# Engineering a minibinder against a NifU N-terminal domain protein

The target was the NIF system FeS cluster assembly NifU N-terminal domain-containing protein from Alphaproteobacteria.

Target sequence: MLDDIYNRRILELAADIPRLGRLEGPDASATAHSRLCGSTVTVDLALGPDDTVTDFAHEVRACALGQASSSLMARHVVGTSAEDLRRLREAVRSMLKEGAAAPDGRWADFAVLEPVRDFRARHASTLLTFDAVVDALDQIAAKRQAA

Starting minibinder sequence: SIAKELADDLLKILGLDENELRKNFYKILAKYLEKAIRLGVKDPLFEEIFQKLADMPFPAEEIREAIEKAAKEANQ

All structures and binding effects described here are computed predictions that would need checking by experiment.

## 1. E47V+F58I

E47V+F58I was predicted to weaken binding greatly relative to the starting design, which remained the baseline. In binder helix 3, Val47 packed against target Leu2 as Glu47 had. In the following loop, Ile58 lost the backbone hydrogen bond between Phe58 and target Ala62, and binder Gln51 lost its contacts with target Asp3. The β-branched side chains may have disturbed the backbone, but their effects could not be separated.

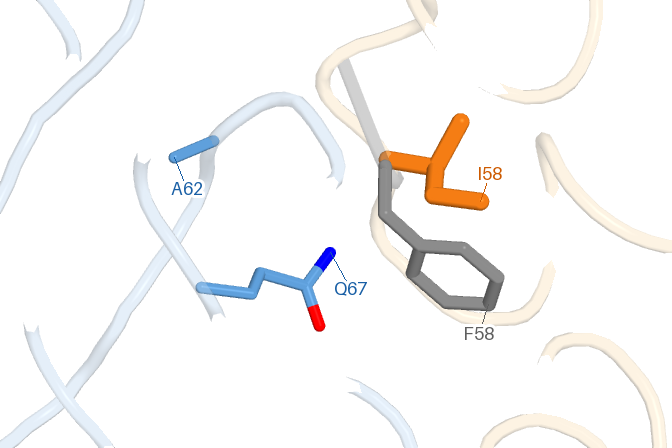
F58I near target Ala62 and Gln67, with the old side chain gray, the new one orange and target residues blue. Each close-up shows one of several predicted models, with close polar atoms joined by dashes; the text counts only contacts that most of the models share.

## 2. R22M+L29Q

R22M+L29Q, both in binder helix 2, was predicted to diminish binding sharply. Arg22 had brushed target Ala14, Ala15, Ile17, Leu20 and Gln67, whereas Met22 only grazed target Val60 and Gln67. Gln29 preserved the packing of Leu29 against target Leu11. These modest contact changes did not explain so large a loss.

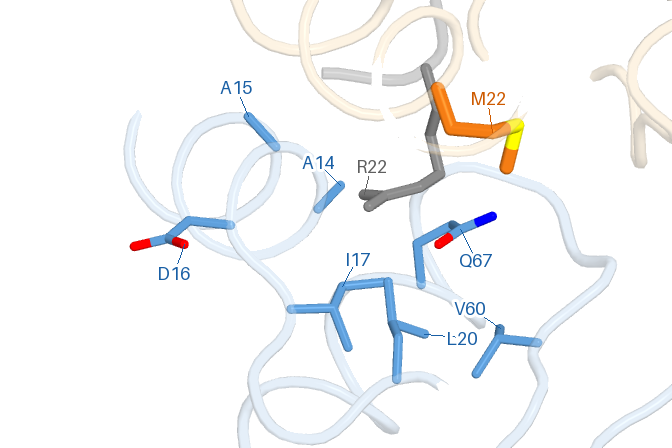
R22M with target Ala14, Ala15, Ile17, Leu20, Val60 and Gln67.

## 3. A54S+M56N

The variant A54S+M56N was predicted to be damaging. Binder Ala54, in helix 3, had rested against target Tyr6 and formed a backbone hydrogen bond with target Ala64. Ser54 instead hydrogen-bonded to Tyr6 and touched target Arg122, while binder Gln51 lost hold of target Asp3. In the binder loop, Asn56 stayed as peripheral as Met56. The new hydroxyl may have shifted the binder's seating, although neither mutation was tested alone.

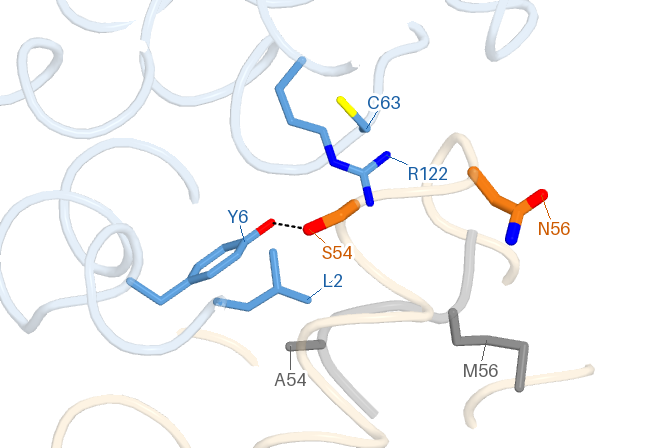
A54S+M56N with target Leu2, Tyr6, Cys63 and Arg122, the old binder superimposed on the new pose.

## 4. R22L+Q51Y

Introducing R22L+Q51Y was predicted to weaken binding. Binder Leu22 retained only a faint contact with target Gln67. In helix 3, Tyr51 gave up glutamine's hydrogen bonds to target Asp3, bonding to the backbone of target Met1 and packing against Leu2 and Tyr6. Binder Leu33 and Phe46 also gained packing against target Leu2, but the extra nonpolar contact apparently did not repay what was lost.

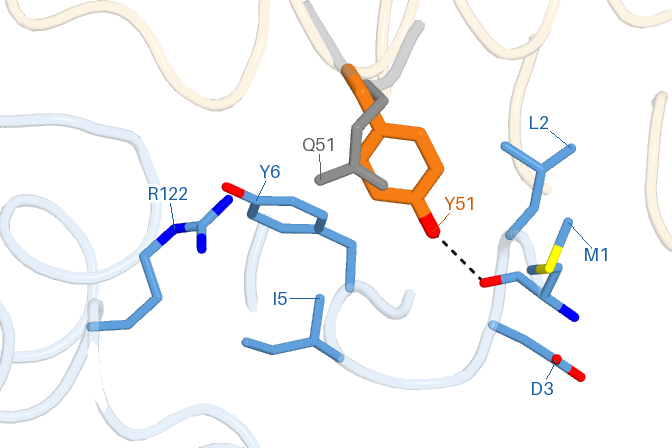
Q51Y with target Met1, Leu2, Asp3 and Tyr6.

## 5. E48R+P59E

E48R+P59E was predicted to strengthen binding and became the baseline. Binder position 48, in helix 3, had no persistent target contact with either side chain. In the loop, Pro59 had packed against target Arg61, which Glu59 only brushed. Attraction between the new carboxylate and Arg61, or a more flexible loop, could have helped, but E48R may also have contributed.

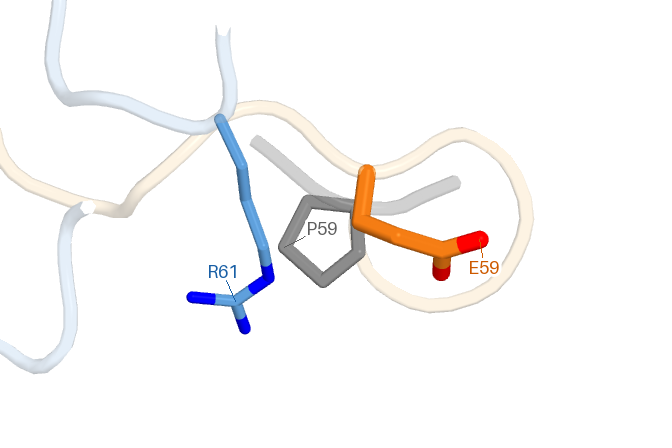
P59E beside target Arg61.

## 6. P57E

On this baseline, P57E was predicted to be severely damaging. Pro57, in the binder loop, had lain against target Arg61 and Ala62. Glu57 reached target Cys37, Ser39, Ala62 and Cys63 and hydrogen-bonded to Ser39, while binder Gln51 lost its packing against target Leu2. The new contacts may have been outweighed by the costs of partly burying a charge and removing proline's restraint on the loop.

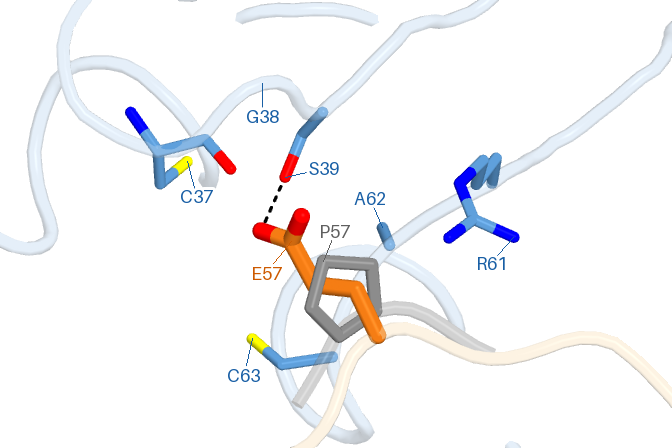
P57E with target Cys37, Ser39, Arg61, Ala62 and Cys63.

## 7. K27R

The helix 2 mutation K27R was predicted to boost binding and was carried forward. Both lysine and arginine only skimmed target Ala15. Arginine spreads the same charge over a broader group, but the contacts offered no clear reason for the gain.

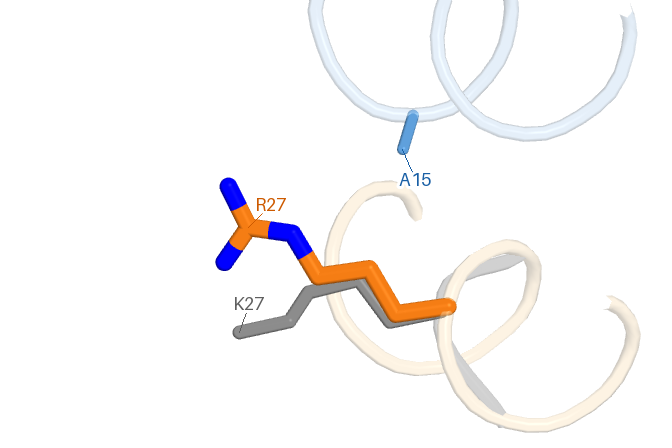
K27R beside target Ala15.

## 8. R22T+E47V

R22T+E47V was predicted to weaken binding greatly. In the baseline, binder Arg22 hydrogen-bonded to target Gln67, while binder Glu47 bonded to the backbone of target Met1 and packed against Leu2. The variant could not be placed reliably on the target, so its contacts were unknown. Threonine's short reach and valine's lack of a polar group could each have removed an anchor.

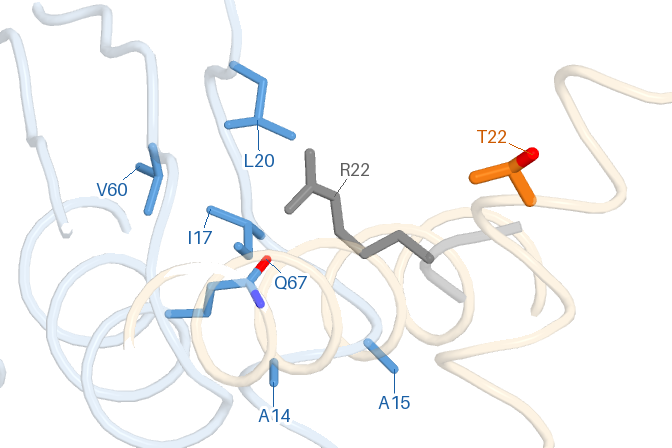
R22T with target Ala14, Ala15, Ile17, Leu20 and Gln67, the variant superimposed on the earlier design's pose.

## 9. A60P

A60P was predicted to diminish binding substantially. Binder position 60, at the start of helix 4, made no lasting target contact as alanine or proline, so contacts did not explain the result. Proline restricts the backbone and might have affected the adjoining binding loop indirectly.

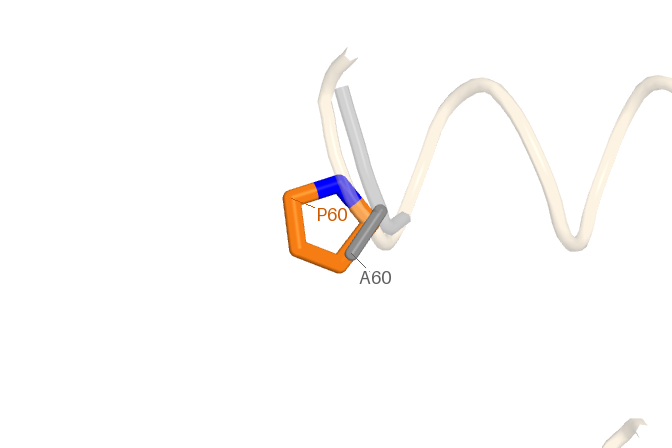
A60P, with no target residue close enough to be drawn.

## 10. A30R+E34D

The helix 2 pair A30R+E34D was predicted to be highly damaging. Binder Ala30 had sat against target Leu11. Arg30 kept that contact and formed a salt bridge with target Glu12, but brought its positive charge close to target Arg8. The shorter binder Asp34 retained the salt bridge of Glu34 to Arg8 but lost the accompanying packing. Charge repulsion, poorer packing or both may have outweighed the new ion pair.

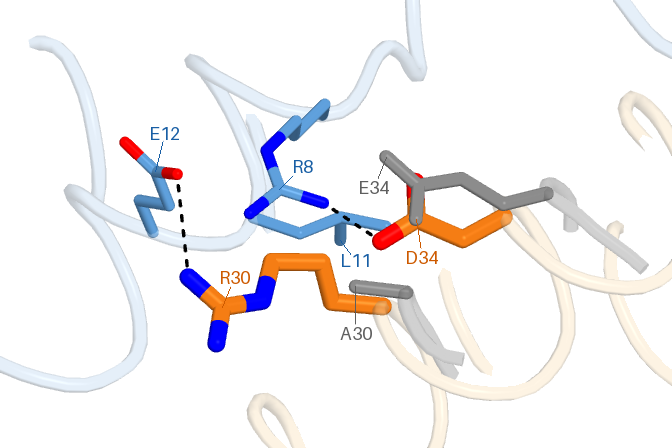
A30R+E34D with target Arg8, Leu11 and Glu12.

## 11. D17G+A60P

D17G+A60P was predicted to be advantageous, and both mutations entered the baseline. Neither binder position steadily contacted the target before or after, and binder Gln51 lost its hydrogen bond to the side chain of target Asp3. Because A60P alone had fared badly on the same baseline, the difference lay with D17G, acting independently or together with the proline. Glycine may have eased strain in the loop preceding helix 2.

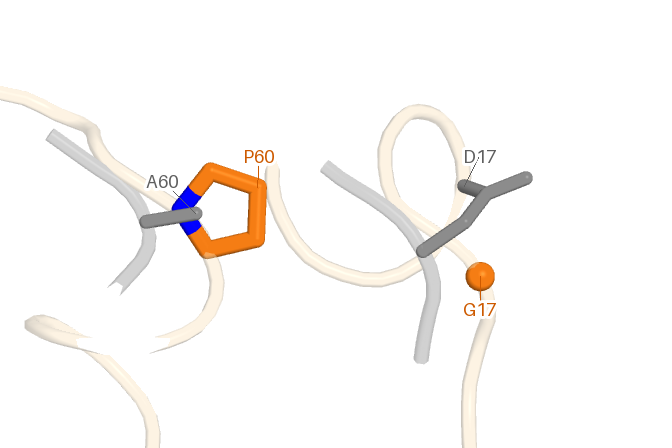
D17G+A60P, with no target residue near enough to be shown.

## 12. L33V+P57T

Combining L33V+P57T was predicted to weaken binding. In binder helix 2, Leu33 had packed against target Tyr6 and Asn7, whereas the smaller Val33 met target Leu11. Thr57 kept proline's contacts with target Arg61 and Ala62 and added a hydrogen bond to the backbone of Cys37. New salt bridges appeared elsewhere, but binder Arg22 approached the like-charged target Arg61, and binder Ala54 lost its backbone hydrogen bond to target Tyr6. Either mutation could have driven this rearrangement.

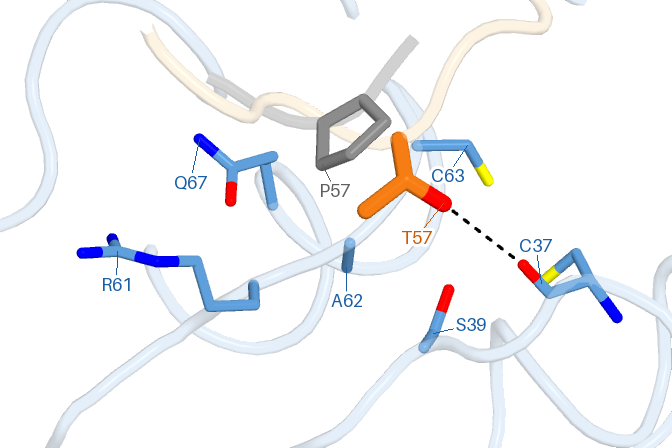
P57T with target Cys37, Arg61 and Ala62.

## 13. R22F

R22F was predicted to diminish binding sharply. Binder Arg22 had hydrogen-bonded to target Gln67 and the backbone of Ala14 while packing against Ala15. Phe22 lay against target Ile17, Leu20 and Gln67 without those bonds, and binder Tyr26 and Leu29 lost their packing against target Leu11. Despite its nonpolar neighbors, this position seemed to suit a long, flexible hydrogen-bond donor.

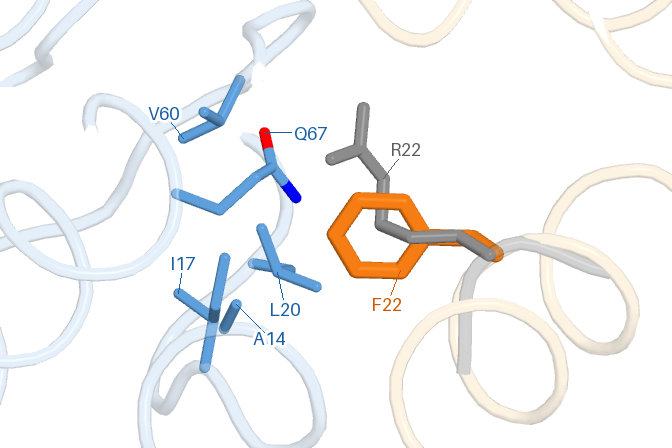
R22F with target Ala14, Ile17, Leu20 and Gln67, the old binder superimposed on the new pose.

## 14. F50Y

F50Y, in binder helix 3, was predicted to be severely damaging. Tyr50 retained phenylalanine's packing against target Leu2, Tyr6 and Leu11 and added a hydrogen bond to the Tyr6 backbone, while binder Gln51 stopped packing against Leu2. Removing a hydroxyl from water and fitting it into this largely nonpolar site may have cost more than the new bond returned.

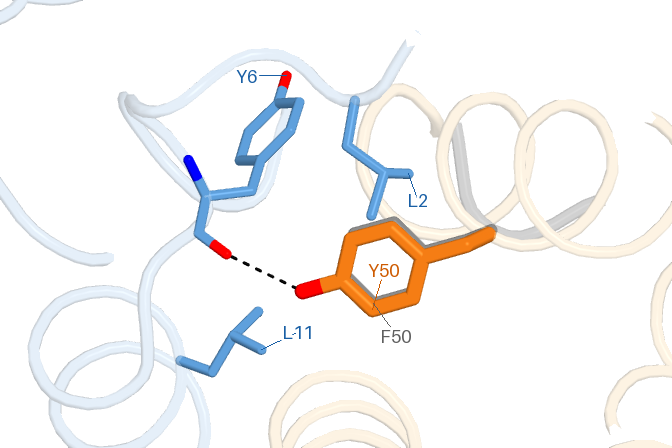
F50Y with target Leu2, Tyr6 and Leu11.

## 15. E65K

The charge reversal E65K was predicted to be tolerated, with little change in binding, and was not retained. Neither Glu65 nor Lys65, in binder helix 4, had a stable target contact, consistent with a position outside the interface.

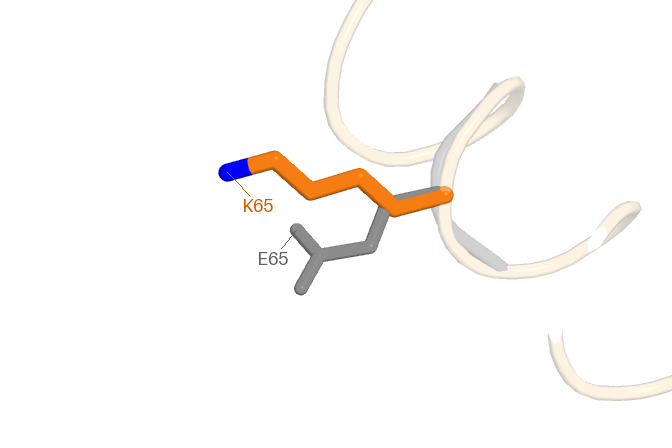
E65K, with no target residue close enough to appear.

## 16. L29Q

L29Q alone was predicted to leave binding essentially unchanged, and the baseline kept leucine. Binder Gln29 still packed against target Leu11. Binder Arg22 and Tyr26 lost their hydrogen bonds to target Gln67, but Arg22 gained packing against target Ile17 and Leu20, and binder Glu18 formed a salt bridge with target Arg61. This tolerance suggested that R22M had caused the loss in variant 2, although the baselines differed.

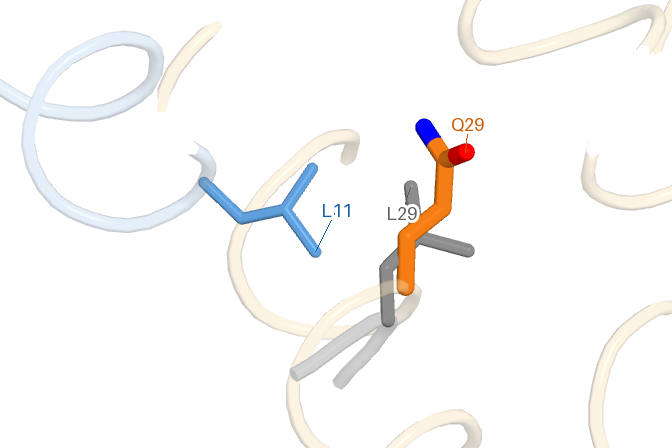
L29Q beside target Leu11.

## 17. L11R+E59I

L11R+E59I was predicted to be roughly neutral and was not carried forward. The binder's own Leu11, in helix 1, had no sustained target contact, nor did its replacement. Ile59 lost the salt bridge that Glu59 made with target Arg61 in this baseline and only grazed target Gly38 and Arg61. Hydrogen bonds regained by binder Phe58 and Gln51, to target Ala62 and Asp3 respectively, may have compensated.

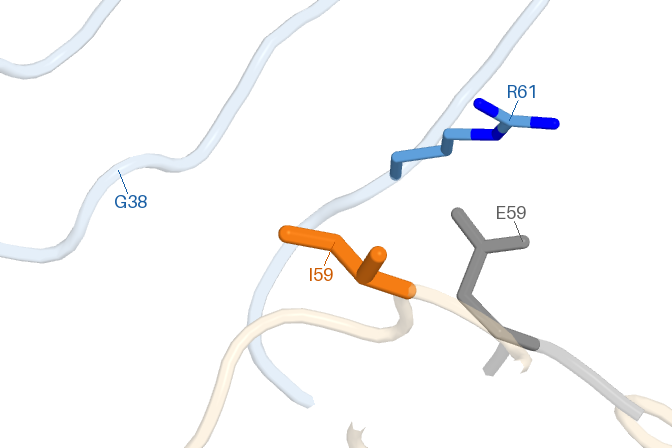
E59I with target Gly38 and Arg61.

## The resulting design

The best design was variant 11, carrying D17G+K27R+E48R+P59E+A60P. It was predicted to bind far better than the starting design, and its interface was modelled with confidence.

Final sequence: SIAKELADDLLKILGLGENELRKNFYRILAKYLEKAIRLGVKDPLFERIFQKLADMPFEPEEIREAIEKAAKEANQ

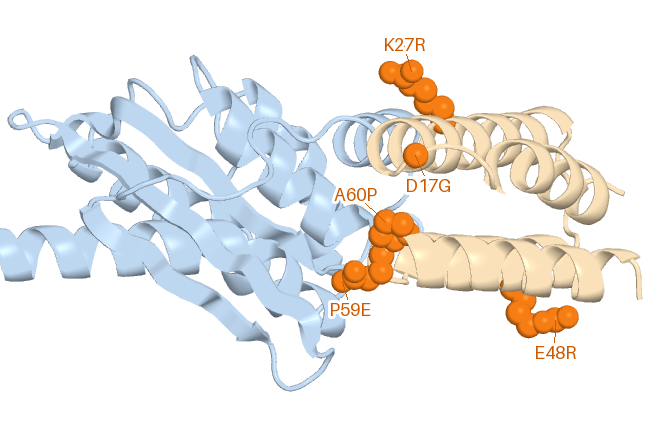
The whole final complex, with the target pale blue, the binder pale orange and side chains that differ from the start as orange spheres.

## What this target wants from a binder

The predictions favor a largely nonpolar center built from binder helices 2 and 3. Binder Tyr26 covers target Leu11, Ala14, Ala15, Ala64 and Gln67, and binder Phe50 fits against target Leu2, Tyr6 and Leu11. The binder's Leu29, Leu33 and small Ala30 and Ala54 complete this surface, with position 29 also accepting glutamine.

Around this center, the predictions favor polar side chains. Binder Arg22 reaches target Ala14 and Gln67, and every variant replacing it fared worse. Binder Glu34 pairs with target Arg8, binder Asp55 with target Tyr6 and Arg122, and binder Glu47 and Gln51 with the target's N-terminal residues. In the binder loop, proline is preferred at 57, and Glu59 pairs with target Arg61, although that salt bridge appears dispensable. The modelled gains also involved binder residues with little or no target contact, notably Arg27 and Gly17 in the presence of Pro60.

On the binder, the predictions disfavor tyrosine at 50, phenylalanine at 22, glutamate at 57 and Pro60 without Gly17. Paired mutations also cast doubt on arginine at 30, valine at 47 and serine at 54. An added hydrogen bond or salt bridge was often not enough to improve predicted binding.